Student: The target is an SRPBCC family protein from Alphaproteobacteria: MSYSFSRAAETTVDARPEAVFAVLDNPLRLGRHMTKPSAMTLGGSMRYRLDAAEGRAVGSIIRVDGSVLGLTLSVVERVIERHPPCGKIWETIEEPKLLVLGNYRLGFEVVPDGPGSRIRVFIAYNLPRTTMGRLLGPIGAPDYARWCLSGMIAVAREACAGEVV

The starting minibinder is: SDHEYEGKVGGERVRFIESAEPQELDKIKEENYKILEEMYDYYAKKGDLLAAAIVALIIAYFKWMSANN

Folding the sequences together gives this model.
Amino acid sequence: MSYSFSRAAETTVDARPEAVFAVLDNPLRLGRHMTKPSAMTLGGSMRYRLDAAEGRAVGSIIRVDGSVLGLTLSVVERVIERHPPCGKIWETIEEPKLLVLGNYRLGFEVVPDGPGSRIRVFIAYNLPRTTMGRLLGPIGAPDYARWCLSGMIAVAREACAGEVV
Amino acid sequence: SDHEYEGKVGGERVRFIESAEPQELDKIKEENYKILEEMYDYYAKKGDLLAAAIVALIIAYFKWMSANN
Repeated sequence: MSYSFSRAAETTVDARPEAVFAVLDNPLRLGRHMTKPSAMTLGGSMRYRLDAAEGRAVGSIIRVDGSVLGLTLSVVERVIERHPPCGKIWETIEEPKLLVLGNYRLGFEVVPDGPGSRIRVFIAYNLPRTTMGRLLGPIGAPDYARWCLSGMIAVAREACAGEVV
Repeated sequence: SDHEYEGKVGGERVRFIESAEPQELDKIKEENYKILEEMYDYYAKKGDLLAAAIVALIIAYFKWMSANN
């Protein structure tokens, strides 16, 4: 799959690579901000459905379904690379039903940085192919991508607080 | 070509990297906002208040997201 856009973010976290990887490796933690209605989701919500591997193995399937403003949203992702505690990559395996994004690839890298870690979170994506998606995508996709990366960073920082589910 | 800049997440500095030309994307974004504003005006003038309200909500949402991201 070829992607027209990419965003990445880099920062340091005061937690060991293994702790950072553990929180980022959990799809339910990464998606927590989307499972509860909020202003960022326009009052909508998303629900995660995992296979037996729970997103923690190459080939694991992650299904996300939801709604916003009466519209059905749907995404199916597959883990394509996983190298504990260094990083993980997953991507959509079919055209998603989203407002501002088409197909995408998401991932993170973790390296030691003294007693803590340096992380890089990244997304590569296309805009939706629909007429409405071509209208809304340029408006919302860059900010939405940044919001996704910022959310991943926020989850990574939970490793510092020692809060674990 | 790639574009790098610094921002903040939760008060901590974060380095962002973007692939698309910022100026070209900004132009398209501005043009599409104008299209949405024209859609709002169209429905409001026709008295289709539900459609006008939905378009207004969409515009407000994306501006709010941009300001908070």

Tutor: All structures and outcomes here come from a prediction model, so real binding may differ.

Student: Round one swaps I17M in the binder's second strand. Isoleucine pairs backbones with target A8 and packs against A8 and E10. What happens?

Tutor: The swap is predicted to be neutral, so the starting design remains the current lead. Methionine loses the packing but keeps the backbone hydrogen bond, which probably matters more.

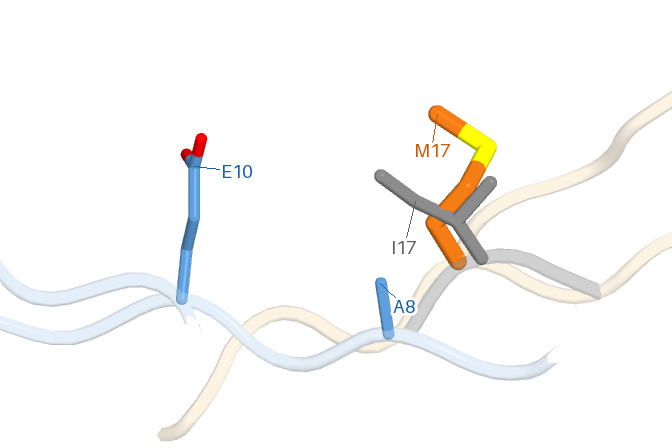
Binder swap I17M beside target A8 and E10, with the old side chain gray, the new one orange and target residues blue. Here and below, any dashes link polar atoms that lie close in one sampled model; the description keeps to bonds found in a majority of the models.

Student: What about I28E, where the binder's first helix rests on target P138?

Tutor: Predicted binding is unchanged. Glutamate still meets P138, perhaps through the nonpolar stem of its side chain.

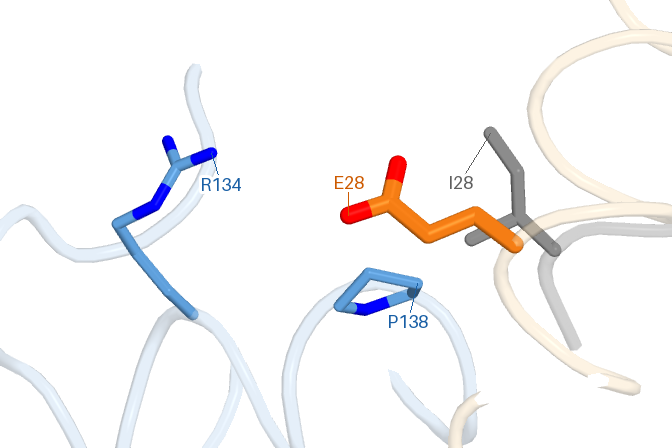
I28E near target R134 and P138.

Student: Next come F16D and S66N. Binder F16 packs against target A9 and R146, while S66 grazes target D143.

Tutor: That is a large predicted loss. N66 still grazes D143. D16 trades its packing for a salt bridge to target R7, binder Y5 loses its hydrogen bond to R146, and binder V9 leaves target S150 and I153. Removing the aromatic ring likely unsettles this patch, though neither swap is tested alone.

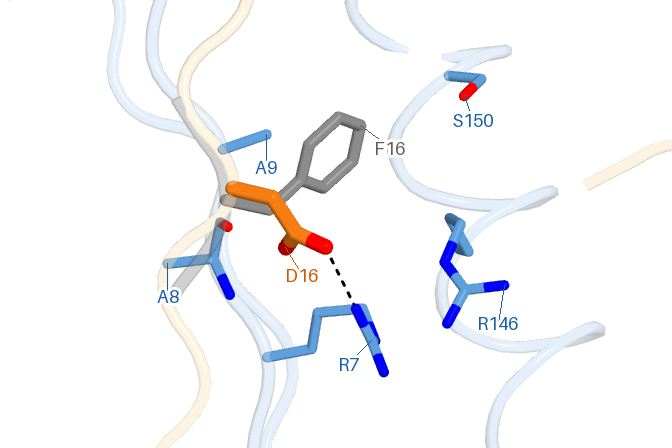
F16D with target R7, A8, A9, R146 and S150.

Student: And R15I? The binder's arginine has a backbone hydrogen bond and a salt bridge with target E10.

Tutor: It makes no clear difference in silico. The backbone bond survives, and the salt bridge appears dispensable.

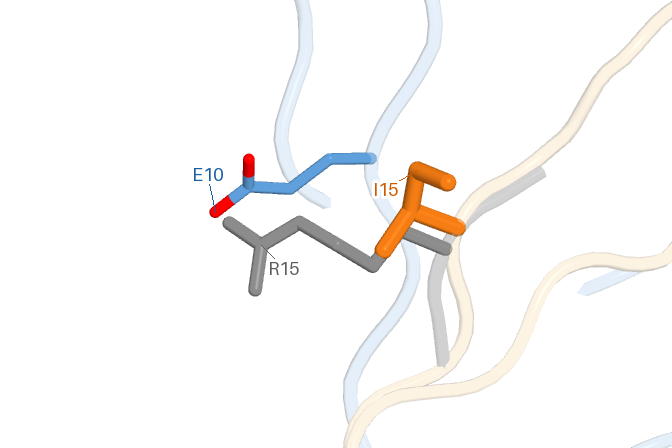
R15I beside target E10.

Student: How about V9A with R13K? Binder V9 packs on target S150 and I153, and its backbone bonds to R157. Binder R13 has a backbone hydrogen bond with target T11.

Tutor: The pair is predicted to be neutral. K13 keeps its bond, while alanine only brushes R157. A smaller nonpolar residue seems tolerable there, at least alongside K13.

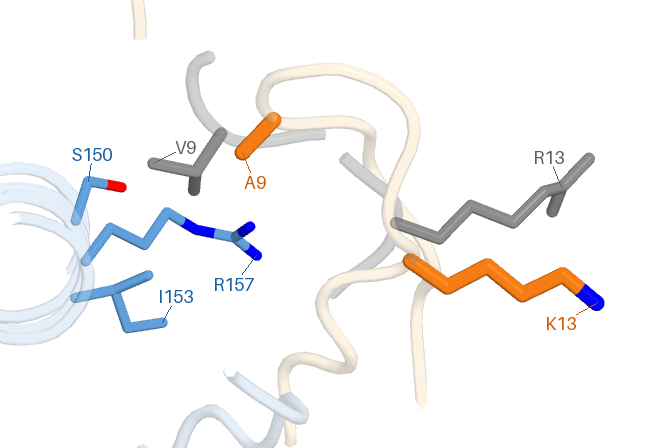
V9A and R13K, with target S150, I153 and R157.

Student: Suppose R13T, at that same T11 contact, comes with N32V. Binder N32 hydrogen-bonds to the backbone of target R134 and L135 and packs against L135 and I139.

Tutor: This underperforms in silico. T13 keeps its bond. V32 keeps the packing, but valine has no amide to bond with the target backbone, a plausible cause although the swaps are not separated. Binder L36 also loses target L135, and binder N69 loses R146.

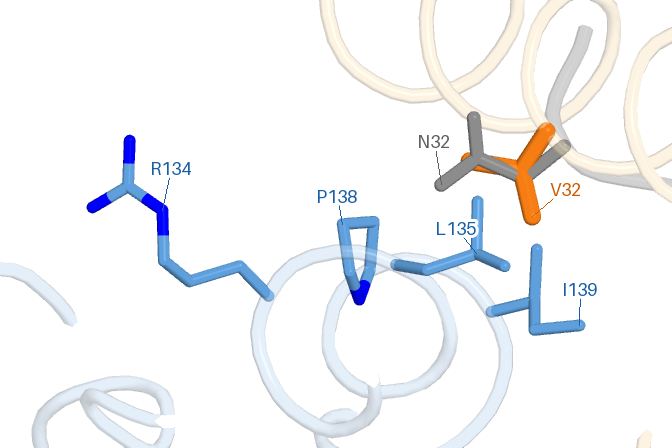
N32V with target R134, L135, P138 and I139.

Student: What do E18Y and A20F do? Binder E18 packs on target R7 and forms salt bridges with R7 and R146. Binder A20 touches target F5.

Tutor: They are predicted to impair binding. Y18 still packs on R7 and hydrogen-bonds to R146, but lacks a charge to pair with them. F20 finds no stable contact, and binder P22 meets F5 instead. Either lost charge or added bulk could be responsible.

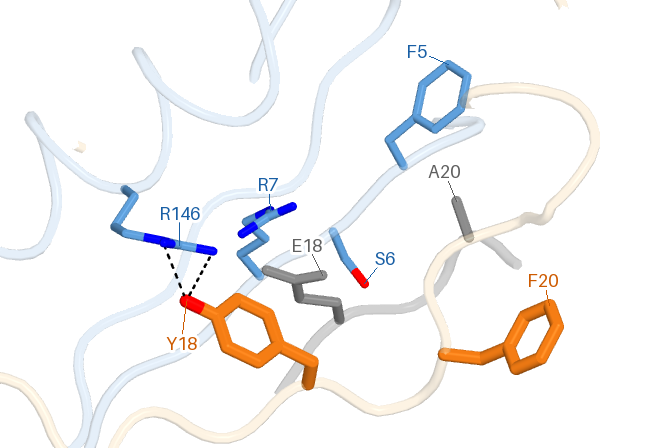
E18Y and A20F with target F5, S6, R7 and R146.

Student: Now R13K returns with L50K. Binder R13 bonds to target T11, and L50, in the second helix, has no lasting target contact.

Tutor: Here there is a predicted gain, and this becomes the current lead. K13 keeps the backbone bond, K50 stays clear of the target, and binder I58 gains packing on target L69. The swapped residues' own contacts don't explain the gain.

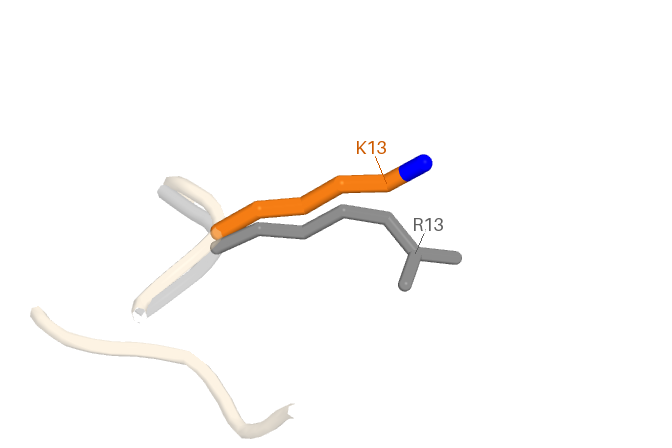
R13K, with no target residue close enough to draw.

Student: On that lead, what about E18I and L36Y? Binder E18 pairs with target R7 and R146, and L36 packs on target L135 and L136.

Tutor: Predicted binding is much weaker. I18 packs on R7 without either salt bridge, while Y36 adds target I139 to its contacts. Binder P22 gains F5, but S19 loses a bond to target S6's backbone and I58 leaves L69. Both replacements of E18 accompany losses, suggesting its charge helps, though tyrosine's bulk may also hurt.

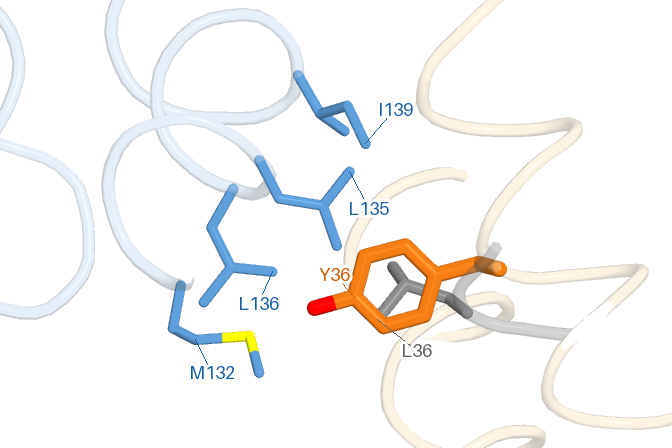
L36Y with target M132, L135, L136 and I139.

Student: Take E12D, Y61L and F62L together. Binder E12 packs and forms a salt bridge with target R157. Y61 packs on target M40 and L42 and bonds to M40's backbone. F62 contacts target V100, L136, I139 and G140.

Tutor: The set is neutral in silico and is not kept. D12 preserves both R157 interactions, L61 touches target A39, and L62 keeps only I139. Binder W64 loses M40, while I58 gains L136. Leucines may supply enough nonpolar surface here.

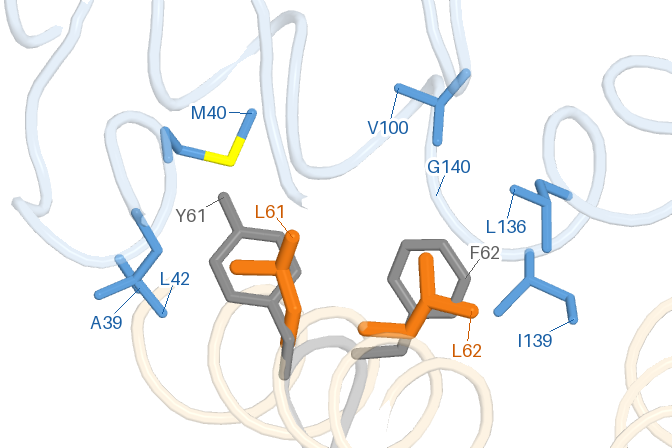
Y61L and F62L with target A39, M40, L42, V100, L136, I139 and G140.

Student: Then E6I, K8E and K29R? Binder E6 and K8, in the first strand, make no steady target contact. K29 lies against target P138 and I139.

Tutor: The trio outperforms the current lead in silico and replaces it. I6 and E8 remain off the interface. R29 keeps the packing and adds a hydrogen bond to P138's backbone, while binder S19 gains target F5 and binder L57 gains L42. The new bond may help, as may isoleucine's preference for strands, but the credit cannot be divided.

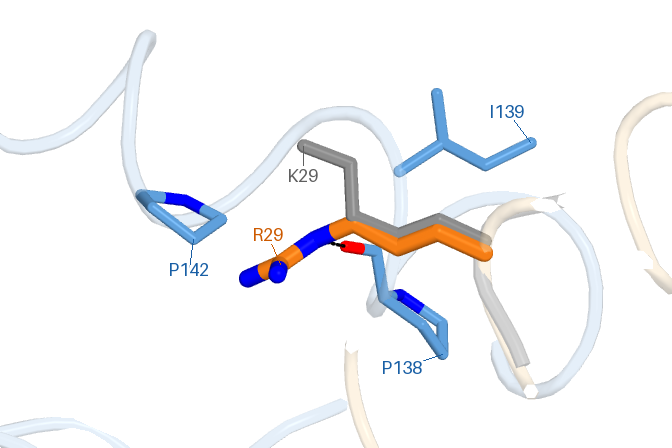
K29R with target P138, I139 and P142.

Student: What if E12G removes the binder side chain that packs and pairs with target R157?

Tutor: Neither gain nor loss is predicted. Glycine hardly reaches R157, and binder V9 picks up target A154. This salt bridge also looks optional.

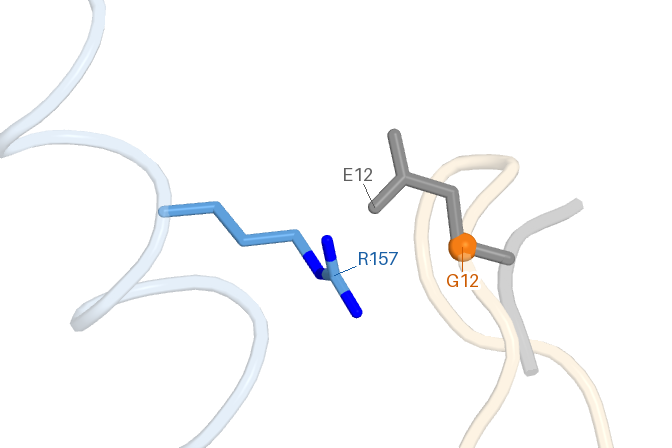
E12G beside target R157.

Student: And V14I? That binder valine sits against target A9 and I153.

Tutor: It is predicted to be deleterious. Isoleucine keeps both contacts, but binder V9 loses I153 and binder I17 loses target A8. The extra carbon may crowd a snug site and shift the strands.

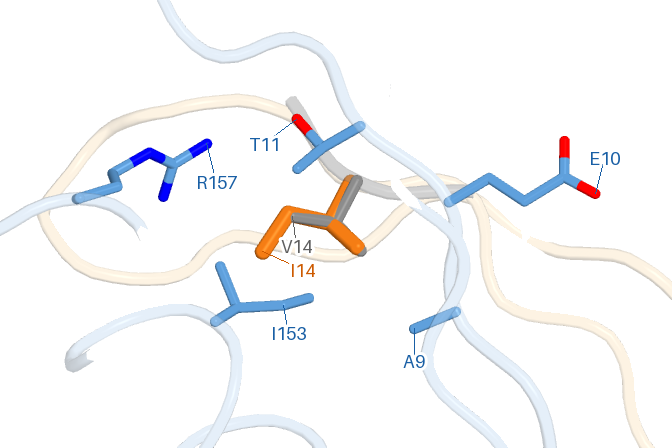
V14I with target A9, E10, T11, I153 and R157.

Student: How does V9T fare, given binder V9's packing on target S150 and I153 and its backbone bond to R157?

Tutor: Predicted binding is weaker. Threonine keeps S150 and adds a hydrogen bond to R157, but loses I153, and binder E12's salt bridge breaks. Since alanine was tolerated, the likelier problem is a polar hydroxyl in a nonpolar spot.

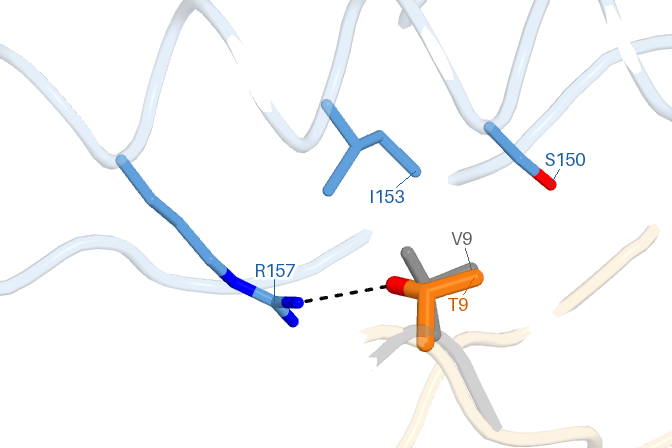
V9T with target S150, I153 and R157.

Student: What about P22V, early in the binder's first helix, where proline only skims target F5?

Tutor: It is predicted to be beneficial and becomes the current lead. Valine packs on target F5 and P142, plausibly filling a hydrophobic gap. Binder L25 gains P142, and Y5 gains a bond to R7 and packing on R146. The gain comes despite losing S19's contact with F5 and the salt bridges from binder E18 to R146 and binder E21 to R7.

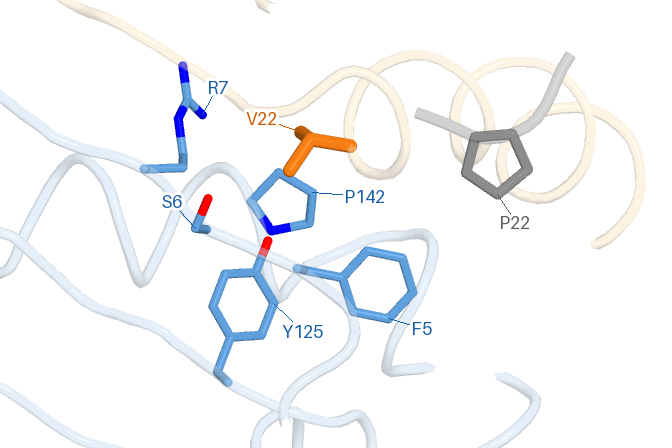
P22V, with the old binder laid onto the new pose, near target F5, S6, R7, Y125 and P142.

Student: And V9S with L25D? Binder V9 packs on target S150 and I153 and bonds to R157, while L25 covers target F5, P138 and P142.

Tutor: The pair is predicted to impair binding severely. Serine makes only glancing contacts, aspartate retains just F5, and binder E12 loses its salt bridge. Both swaps put polar groups against nonpolar surface, so either could contribute.

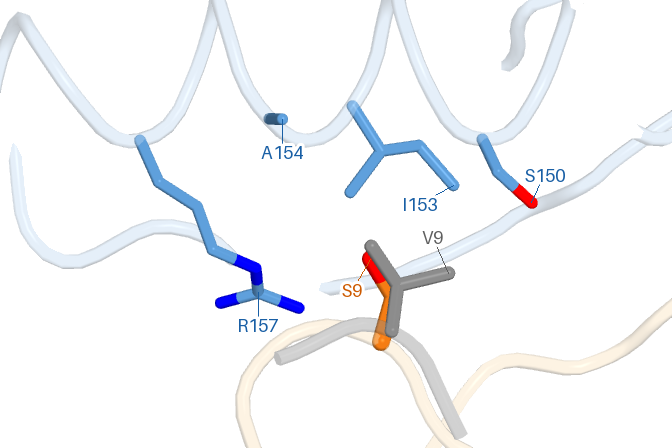
V9S with target S150, I153, A154 and R157.

Student: Which design is best overall?

Tutor: The one carrying E6I, K8E, R13K, P22V, K29R and L50K, whose predicted binding is much stronger than the start's: SDHEYIGEVGGEKVRFIESAEVQELDKIREENYKILEEMYDYYAKKGDLKAAAIVALIIAYFKWMSANN

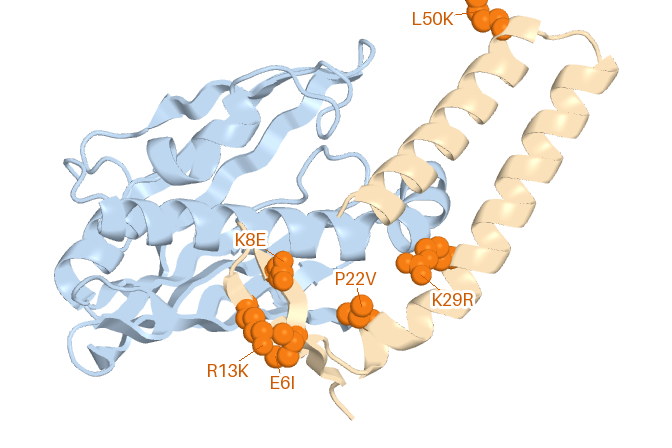
The final complex, with the target pale blue, the binder pale orange and side chains that differ from the start as orange spheres.

Student: So what does this target want from a binder?

Tutor: The predictions favor a strand that pairs backbones with target S6, A8 and E10 through binder positions 19, 17 and 15, where the side chains at 15 and 17 can vary. They favor small nonpolar residues at binder 9 and 14 against target I153, and valine at 22 beside F5 and P142. With less certainty, since these changed only in combination, they favor F16 against R146, an acid at 18 near R7, L25 over P138 and P142, and N32 bonding to the target backbone. Binder L36, Y61, F62, W64 and M65 cover the nonpolar surface around target M40, L136 and I139, with leucines tolerated at 61 and 62.

The predictions argue against polar groups at 9, extra bulk at 14, and probably aspartate at 16 or 25. The salt bridges from 12 and 15 appear expendable.